# Editing a nanobody against a molybdopterin synthase subunit

The target was the molybdopterin synthase sulfur carrier subunit of *Thalassotalea agarivorans*.

Target sequence: MVTIRFFAALKEQLDCSSLTIDKTDISDIAALKAHLVDVNPHWKEALLNNALLASVNHQMVNEQCAIKQGDEVAFFPPVTGG

Starting nanobody (numbered sequentially, without an antibody scheme): QVQLVESGGGLVQAGGSLRLSCAASESLSSFIHIGWFRQAPGPEREFVATILLRSGRTYYRNSVKGRFTISRDNAKNTVYLQMNNMKPEDTAVYYCAALKRAPSPGSPSRIYWGQGTQVTVSS

The two are predicted to dock like this:
């Protein structure tokens, strides 16, 4: 089981603060995004945004970061102070 | 436990119509969205249509736009898929899927699936 959290404006945009998935063959953040869009196609623009930030177990990561059962993945909107 | 029960599947000739129903075991307000997916022999499961239950906004796979309409009846806790002008490529098992709204911060949302209903379009 993998837990996904959506923060800040992203959770409002998706009308969803968190989600669990039981799928066991998701290898990395990119594959996770693809799966989420498969099941929630109306999330495509938000989740496939190149500037979206991700963390795994509270550490910021890139899309090639591996995911394992029990991980907590968080997504943050692409807004940063300059 | 959330239960989703599909009905309305069957055999129809090309050009015909069917209406699928997805009856939920709880109020539709308990869900973020409810929608339809289909699985044909060989190809992967594909998205068909979904409705966002707070806003009423709808989304469709391009190949069904103008032919299929998703709607809801809040009093019956039911989401419908009206399928018109059906084509042989619409033949599939149709599944209802729902994303349940999280009841608390410690209880994440989950996707629930129905059992599926067979739709067959003959030429």
């Amino acid at each position: 089981m993998v837990t996904i959290r959506f923060f800040a404006a992203l959770k409002e945009q998706l009308d969803c603060s968190s989600l669990t998935i039981d799928k066991t063959d998701i290898s990395d953040i990119a594959a996770l995004k693809a799966h989420l869009v498969d099941v929630n196609p109306h999330w495509k623009e938000a989740l496939l945004n190149n500037a979206l930030l991700a963390s795994v177990n509270h550490q910021m990561v890139n899309e090639q970061c591996a995911i394992k059962q029990g991980d907590e993945v968080a997504f943050f909107p692409p807004v940063t102070g300059g | 436990q959330v239960q989703l029960v599909e009905s309305g599947g069957g055999l129809v000739q090309a050009g015909g119509s069917l209406r699928l129903s997805c009856a939920a075991s709880e109020s539709l307000s308990s869900f973020i969205h409810i929608g339809w997916f289909r699985q044909a022999p060989g190809p992967e499961r594909e998205f068909v249509a979904t409705i966002l239950l707070r806003s009423g906004r709808t989304y469709y796979r391009n190949s069904v736009k103008g032919r299929f309409t998703i709607s809801r009846d809040n009093a019956k806790n039911t989401v419908y898929l009206q399928m018109n002008n059906m084509k042989p490529e619409d033949t599939a098992v149709y599944y209802c899927a729902a994303l349940k709204r999280a009841p608390s911060p410690g209880s994440p949302s989950r996707i629930y699936w129905g059992q599926g209903t067979q739709v067959t379009v003959s030429s």

All structures and outcomes were inferred from a computational model, and none was measured.

## Variant 1: Y59L/L99M/R101T/S109H

The Y59L/L99M/R101T/S109H variant was predicted to bind far less tightly than the starting nanobody, which remained the working design. Originally, Y59 in CDR2 rested against target H42, while in CDR3, L99 met target W43 and R101 formed a salt bridge with target D15. Binder S109 paired its backbone with target strand residues S18 and T20. The variant could not be placed reliably, so no single edit could be blamed.

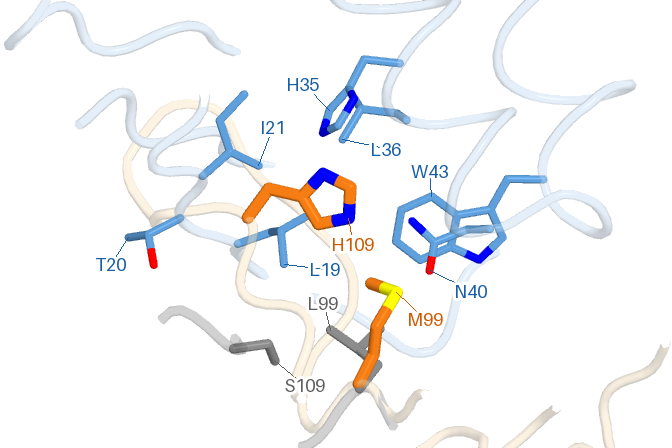
S109H and L99M overlaid on the earlier pose near target L19 and W43, with old side chains gray, new ones orange and target residues blue. In every panel, a dashed line is a polar contact in that particular model; only those that persist from model to model count as bonds in the text.

## Variant 2: Y59F/R101Y/S109V/I111L

Relative to the working design, Y59F/R101Y/S109V/I111L sharply lowered predicted affinity. No dependable binding arrangement emerged. Y59F kept an aromatic ring, and I111L kept a hydrophobic side chain where isoleucine had touched target V39. R101Y, however, removed the charge facing target D15, a plausible cost.

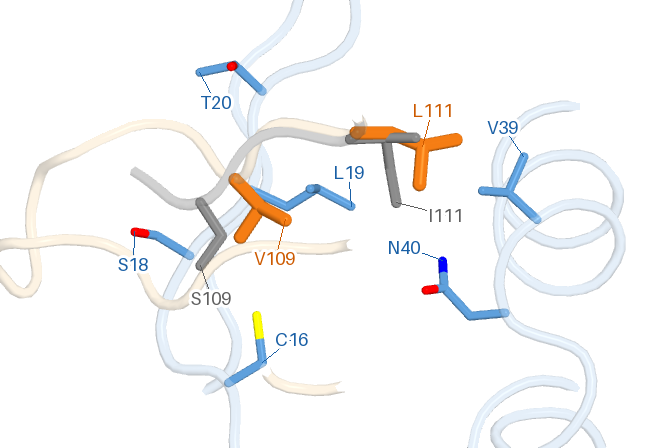
S109V and I111L overlaid on the earlier pose near target L19 and V39.

## Variant 3: L52I/R54K/Y59R/R110W

For L52I/R54K/Y59R/R110W, modelled binding strength shrank greatly. Binder L52 and Y59 had both leaned on target H42, and R54 had paired with target D15. Binder R110 had made a hydrogen bond to target T20 and a salt bridge to target D22. Tryptophan cannot form that bridge, though the variant's uncertain placement left the cause open.

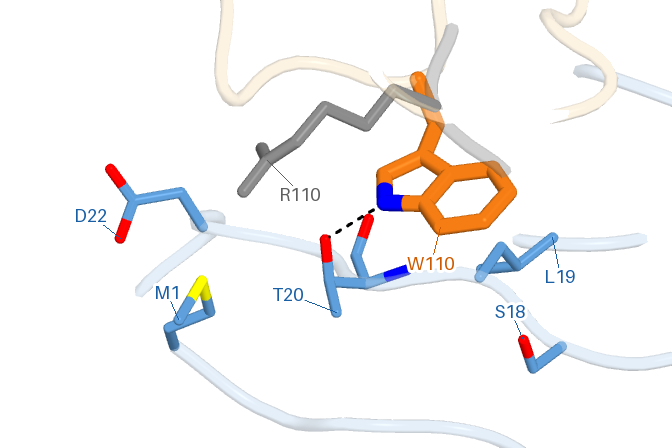
R110W with target T20 and D22.

## Variant 4: L99I/R101H/P108H/S109W

Once L99I/R101H/P108H/S109W was made, the predicted interaction was severely undermined. Binder P108 and S109 had lain along target S18, L19 and T20. Backbone pairing needs a close approach, which bulky rings might have obstructed, and histidine, being mostly neutral, was a poor stand-in for R101. The model offered no trustworthy geometry to check either idea.

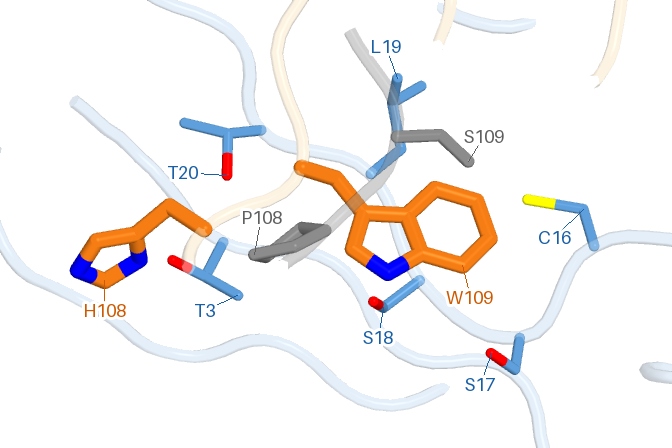
S109W and P108H with target S18, L19 and T20.

## Variant 5: H33N/L53M

With H33N/L53M, the nanobody ranked far below the working design in predicted binding. H33 in CDR1 had hydrogen-bonded to target N40 and sat against target H42, whereas binder L53 had no consistent partner. Losing the histidine was therefore the likelier cause, although the new contacts could not be established.

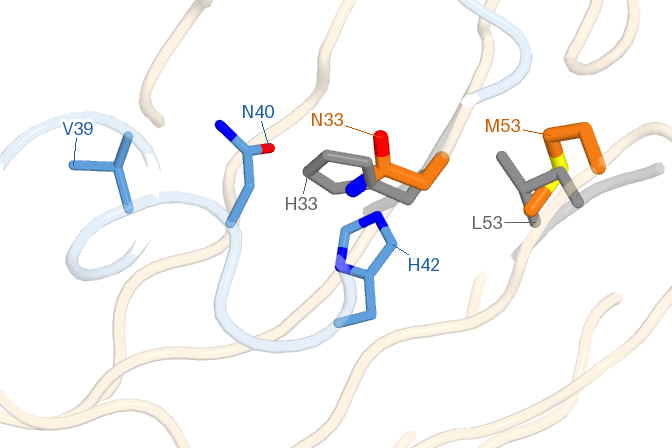
H33N and L53M with target V39, N40 and H42.

## Variant 6: R54K/L99V/R101Y/P108R

When R54K/L99V/R101Y/P108R was introduced, the modelled complex was much weaker. Its geometry was also unresolved. Valine shortened the side chain that had reached target W43, tyrosine removed a charge beside target D15, and a long arginine replaced the compact proline on the target strand. Any of these could have contributed.

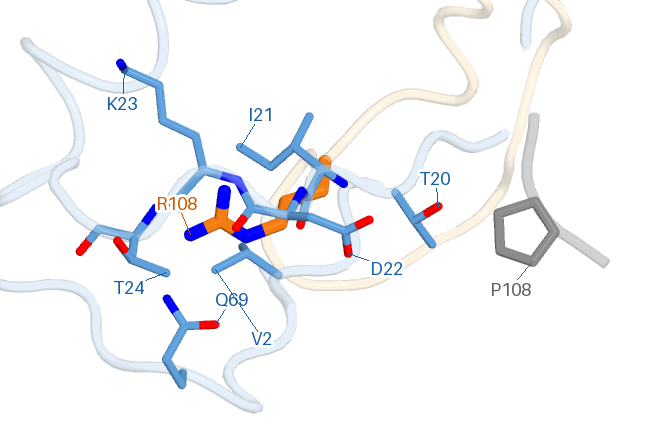
P108R overlaid on the earlier pose near target T20, I21 and D22.

## Variant 7: S30D/H33N/S104D/I111Y

The S30D/H33N/S104D/I111Y variant was predicted to bind less tightly than the working design. Y111 kept the contact with target V39, reached target L19 and hydrogen-bonded to target N40. But N33 only grazed target N40 and H42, I32 lost target D15, and R110 lost its salt bridge to target D22. Positions 30 and 104 had no lasting contacts before or after. The losses apparently outweighed the tyrosine's wider reach.

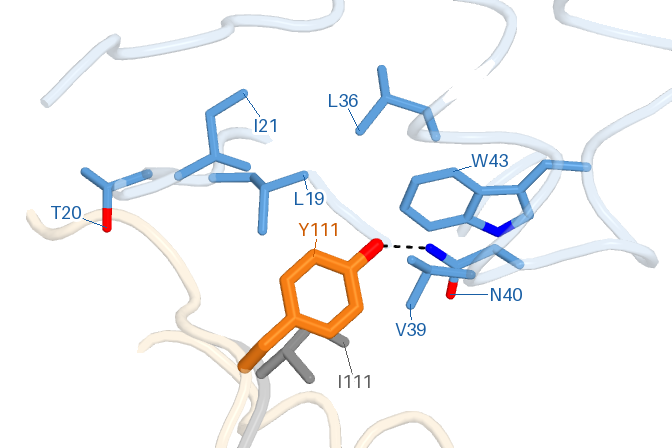
I111Y with target L19, V39 and N40.

## Variant 8: Y59T/R110L

With the working design as the baseline, Y59T/R110L greatly reduced computed affinity. Threonine removed the ring that had met target H42, and leucine could reproduce neither of arginine's polar bonds to target T20 and D22. Two separate patches may thus have suffered together, but the model found no convincing placement.

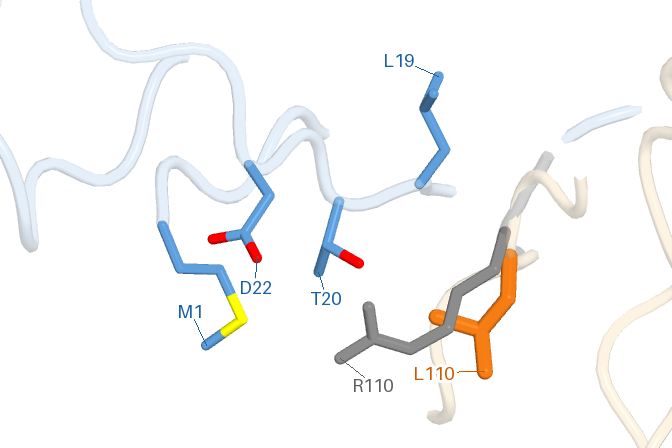
R110L with target T20 and D22.

## Variant 9: T50R/P108I

For T50R/P108I, predicted binding strength fell steeply. Binder T50 had only brushed target H42, and a long, charged arginine may have been hard to accommodate there. Isoleucine gave up proline's backbone constraint without offering the target strand a polar side chain. With the complex poorly defined, both explanations remained conjecture.

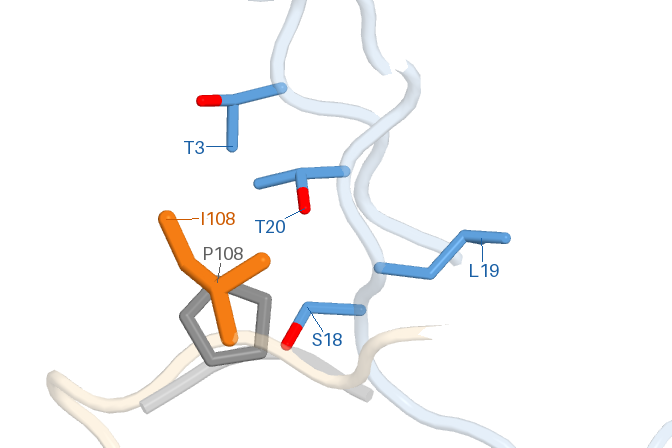
P108I with target S18, L19 and T20.

## Variant 10: H33T/R54Y/P108N/I111V

Once H33T/R54Y/P108N/I111V was in place, the computed interaction was badly weakened. The edits removed the histidine beside target N40 and H42, a salt bridge to target D15, the proline on the target strand and some bulk near target V39. No reliable structure showed which loss mattered.

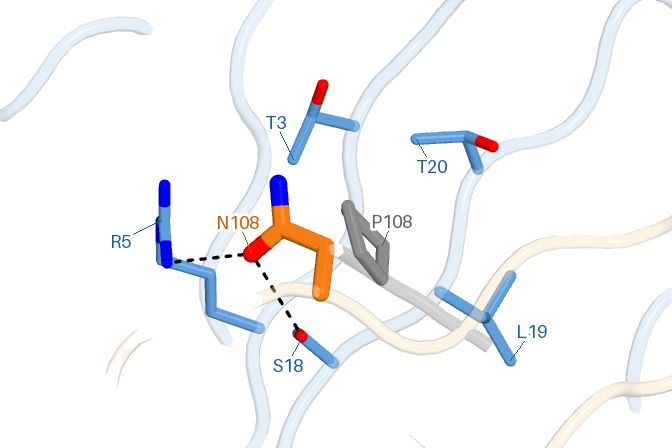
P108N with target S18, L19 and T20.

## Variant 11: I32N/P108T

With I32N/P108T, the nanobody ranked above the working design in predicted binding. I32 had simply rested on target D15 and C16, whereas N32 hydrogen-bonded to the backbone of target D15. T108 kept proline's contacts with target S18 and L19 and hydrogen-bonded to target T20. Binder H33 also settled against target N40. Small polar side chains seemed to suit this polar surface, though neither edit was tested alone. Both were carried into the new working design.

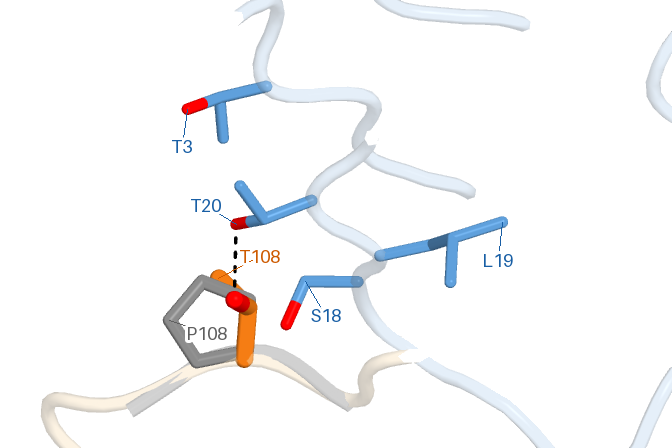
P108T with target S18, L19 and T20.

## Variant 12: N32D/Y59D/S109I/I111V

When N32D/Y59D/S109I/I111V was introduced, the predicted complex was far weaker. N32D put a negative charge where asparagine had bonded to the backbone of acidic target D15, possibly causing repulsion. The other edits altered residues touching target H42, L19 and V39, but their new positions were too uncertain to interpret.

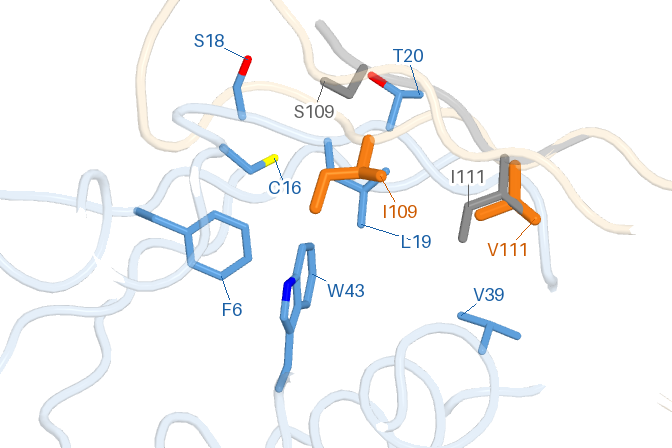
S109I and I111V overlaid on the earlier pose near target L19 and V39.

## Variant 13: R101K/S109N

The R101K/S109N variant was expected to bind much less tightly than the working design. N109 preserved the backbone pairing with target S18 and T20 and added a contact with target C16. K101, despite its positive charge, lost the salt bridge to target D15. This suggested that arginine's longer reach and forked tip mattered, although a cost from S109N could not be excluded.

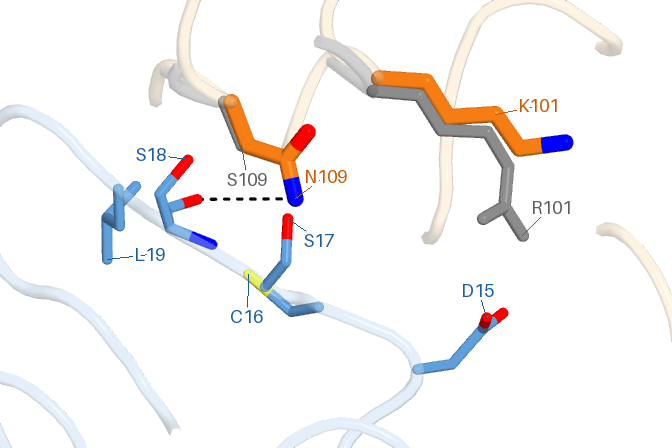
S109N and R101K with target D15, C16 and S18.

## Variant 14: R101P/I111E

Against the working design, R101P/I111E lowered predicted affinity. I111 had touched target L19 and V39, while E111 met target I21 and V39 and hydrogen-bonded to target H35. Binder H33, F37 and T50 gained contacts with target V39, D38 and P41, respectively. However, both the R101 salt bridge and the N32 hydrogen bond to target D15 vanished, and the gains apparently did not compensate.

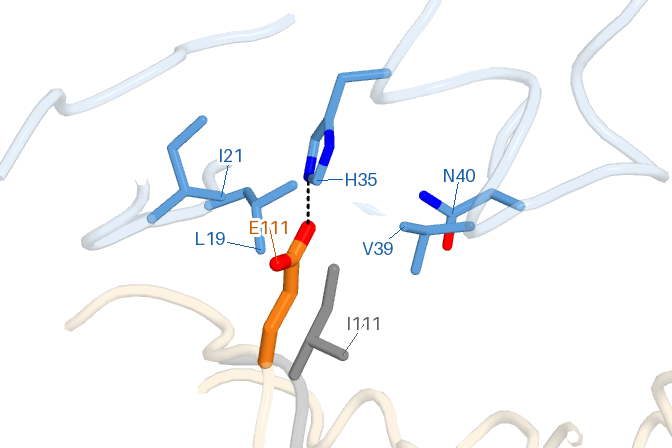
I111E with target I21, H35 and V39.

## Variant 15: S107D/R110I

For S107D/R110I, computed binding strength dropped sharply. Binder S107 had made a backbone hydrogen bond to target S18, which D107 scarcely reached. R110 had lain against target T20 and paired with target D22, but I110 found no stable partner. Losing polar bonds at both ends of this short CDR3 stretch probably loosened it.

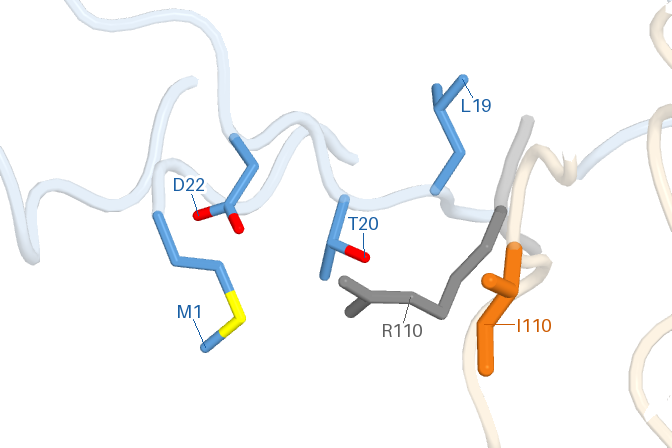
R110I with target T20 and D22.

## Variant 16: R54N/Y59H

Once R54N/Y59H was made, the modelled interaction was weakened. H59 still met target H42, though with a smaller ring, while N54 gave up the salt bridge and only skimmed target D15. Either the lost charge or the altered ring could have been responsible.

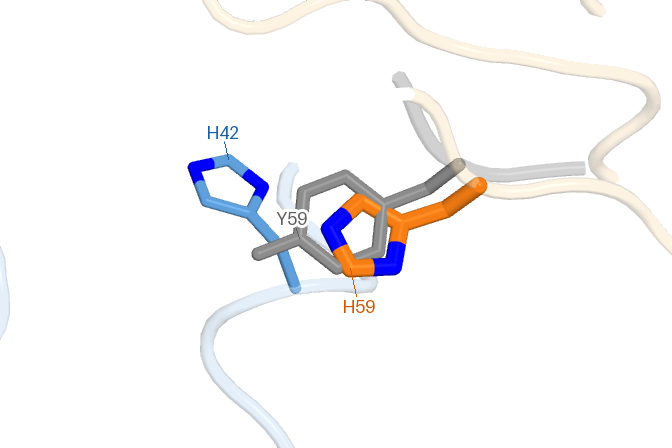
Y59H with target H42.

## Variant 17: T50L/R54K/K100P/S109T

With T50L/R54K/K100P/S109T, the nanobody outranked the working design in predicted binding. L50 reached target P41 and H42, where threonine had made little contact. T109 still paired its backbone with target T20, though no longer with target S18. Neighbouring T108 exchanged its hydrogen bond to target T20 for bonds to target S18 and the backbone of target L19.

Position 100 had no regular target contact, but proline may have stiffened CDR3. K54 hardly reached target D15, so the R54 salt bridge was dispensable in this combination. All four edits entered the working design, with their separate effects unknown.

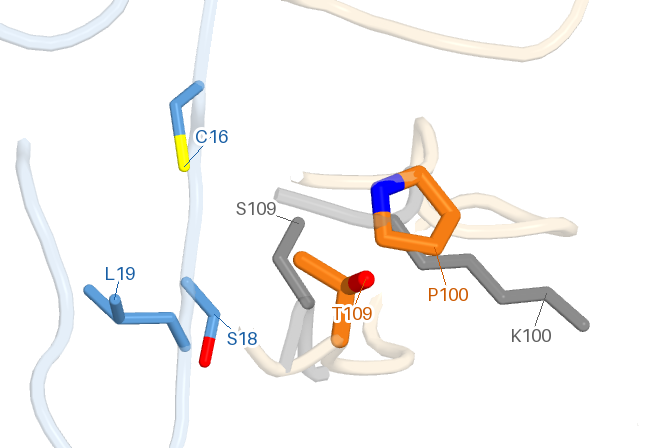
S109T and K100P with target C16, S18 and L19.

## Variant 18: L50T/L53T/P103T/S107T

When L50T/L53T/P103T/S107T was introduced, the predicted complex was tighter. Unlike the proline it replaced, T103 lay against target D15. Adjacent A102 gained backbone pairing with target S17, and N32 gained a hydrogen bond to target H42. Restoring T50 surrendered leucine's contacts, position 53 still lacked a steady partner, and position 107 remained marginal. Binder T108 and T109 each lost an interaction with target T20.

Removing P103 may have let CDR3 settle along the target loop, although no variant isolated that edit. All four edits were kept.

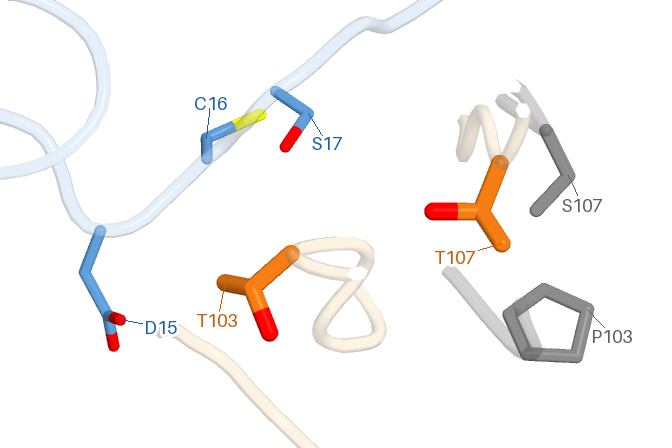
S107T and P103T with target D15, C16 and S17.

## The final design: I32N/L53T/R54K/K100P/P103T/S107T/P108T/S109T

Variant 18 was the best overall, with a confidently modelled interface and far better predicted binding than the start.

Final sequence: QVQLVESGGGLVQAGGSLRLSCAASESLSSFNHIGWFRQAPGPEREFVATILTKSGRTYYRNSVKGRFTISRDNAKNTVYLQMNNMKPEDTAVYYCAALPRATSPGTTTRIYWGQGTQVTVSS

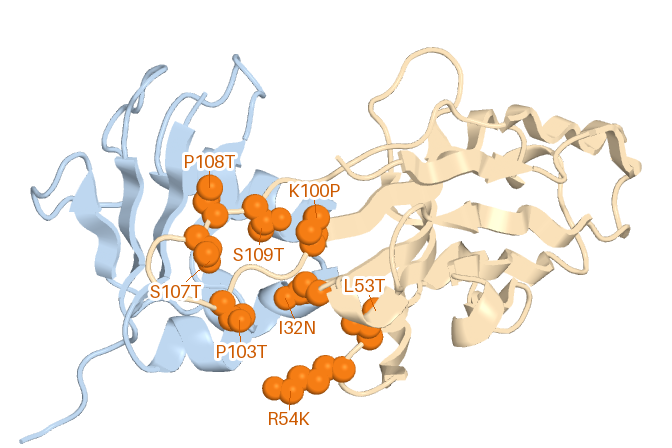
The final complex, with the target pale blue, the binder pale orange and side chains that differ from the start as orange spheres.

## What this target wants from a binder

The predictions favored a CDR3 that paired its backbone with the target, through A102 at target S17 and T109 at target S18 and T20. Small hydroxyl-bearing side chains suited positions 108 and 109, and threonine suited 103. Two arginines flanked this stretch, R101 meeting target D15 and R110 meeting target D22.

Elsewhere, the favored design used polar N32 to hydrogen-bond with the backbone of target L14 and D15, and H33 to do so with target N40. Binder H33, L52 and Y59 gathered around target H42. Hydrophobic side chains covered the neighbouring helical residues: F37 and I111 on target V39, F47 on target P41, and L99 on target W43.

The predictions argued against replacing R101, even with lysine, against hydrophobic residues at 110, and against bulky or purely hydrophobic replacements at 108 and 109. Every variant that altered H33, Y59, L99 or I111 also fared worse. Because edits always came in groups, these preferences were inferences, but they consistently favored adding hydrogen bonds while preserving R101, R110 and the hydrophobic contacts.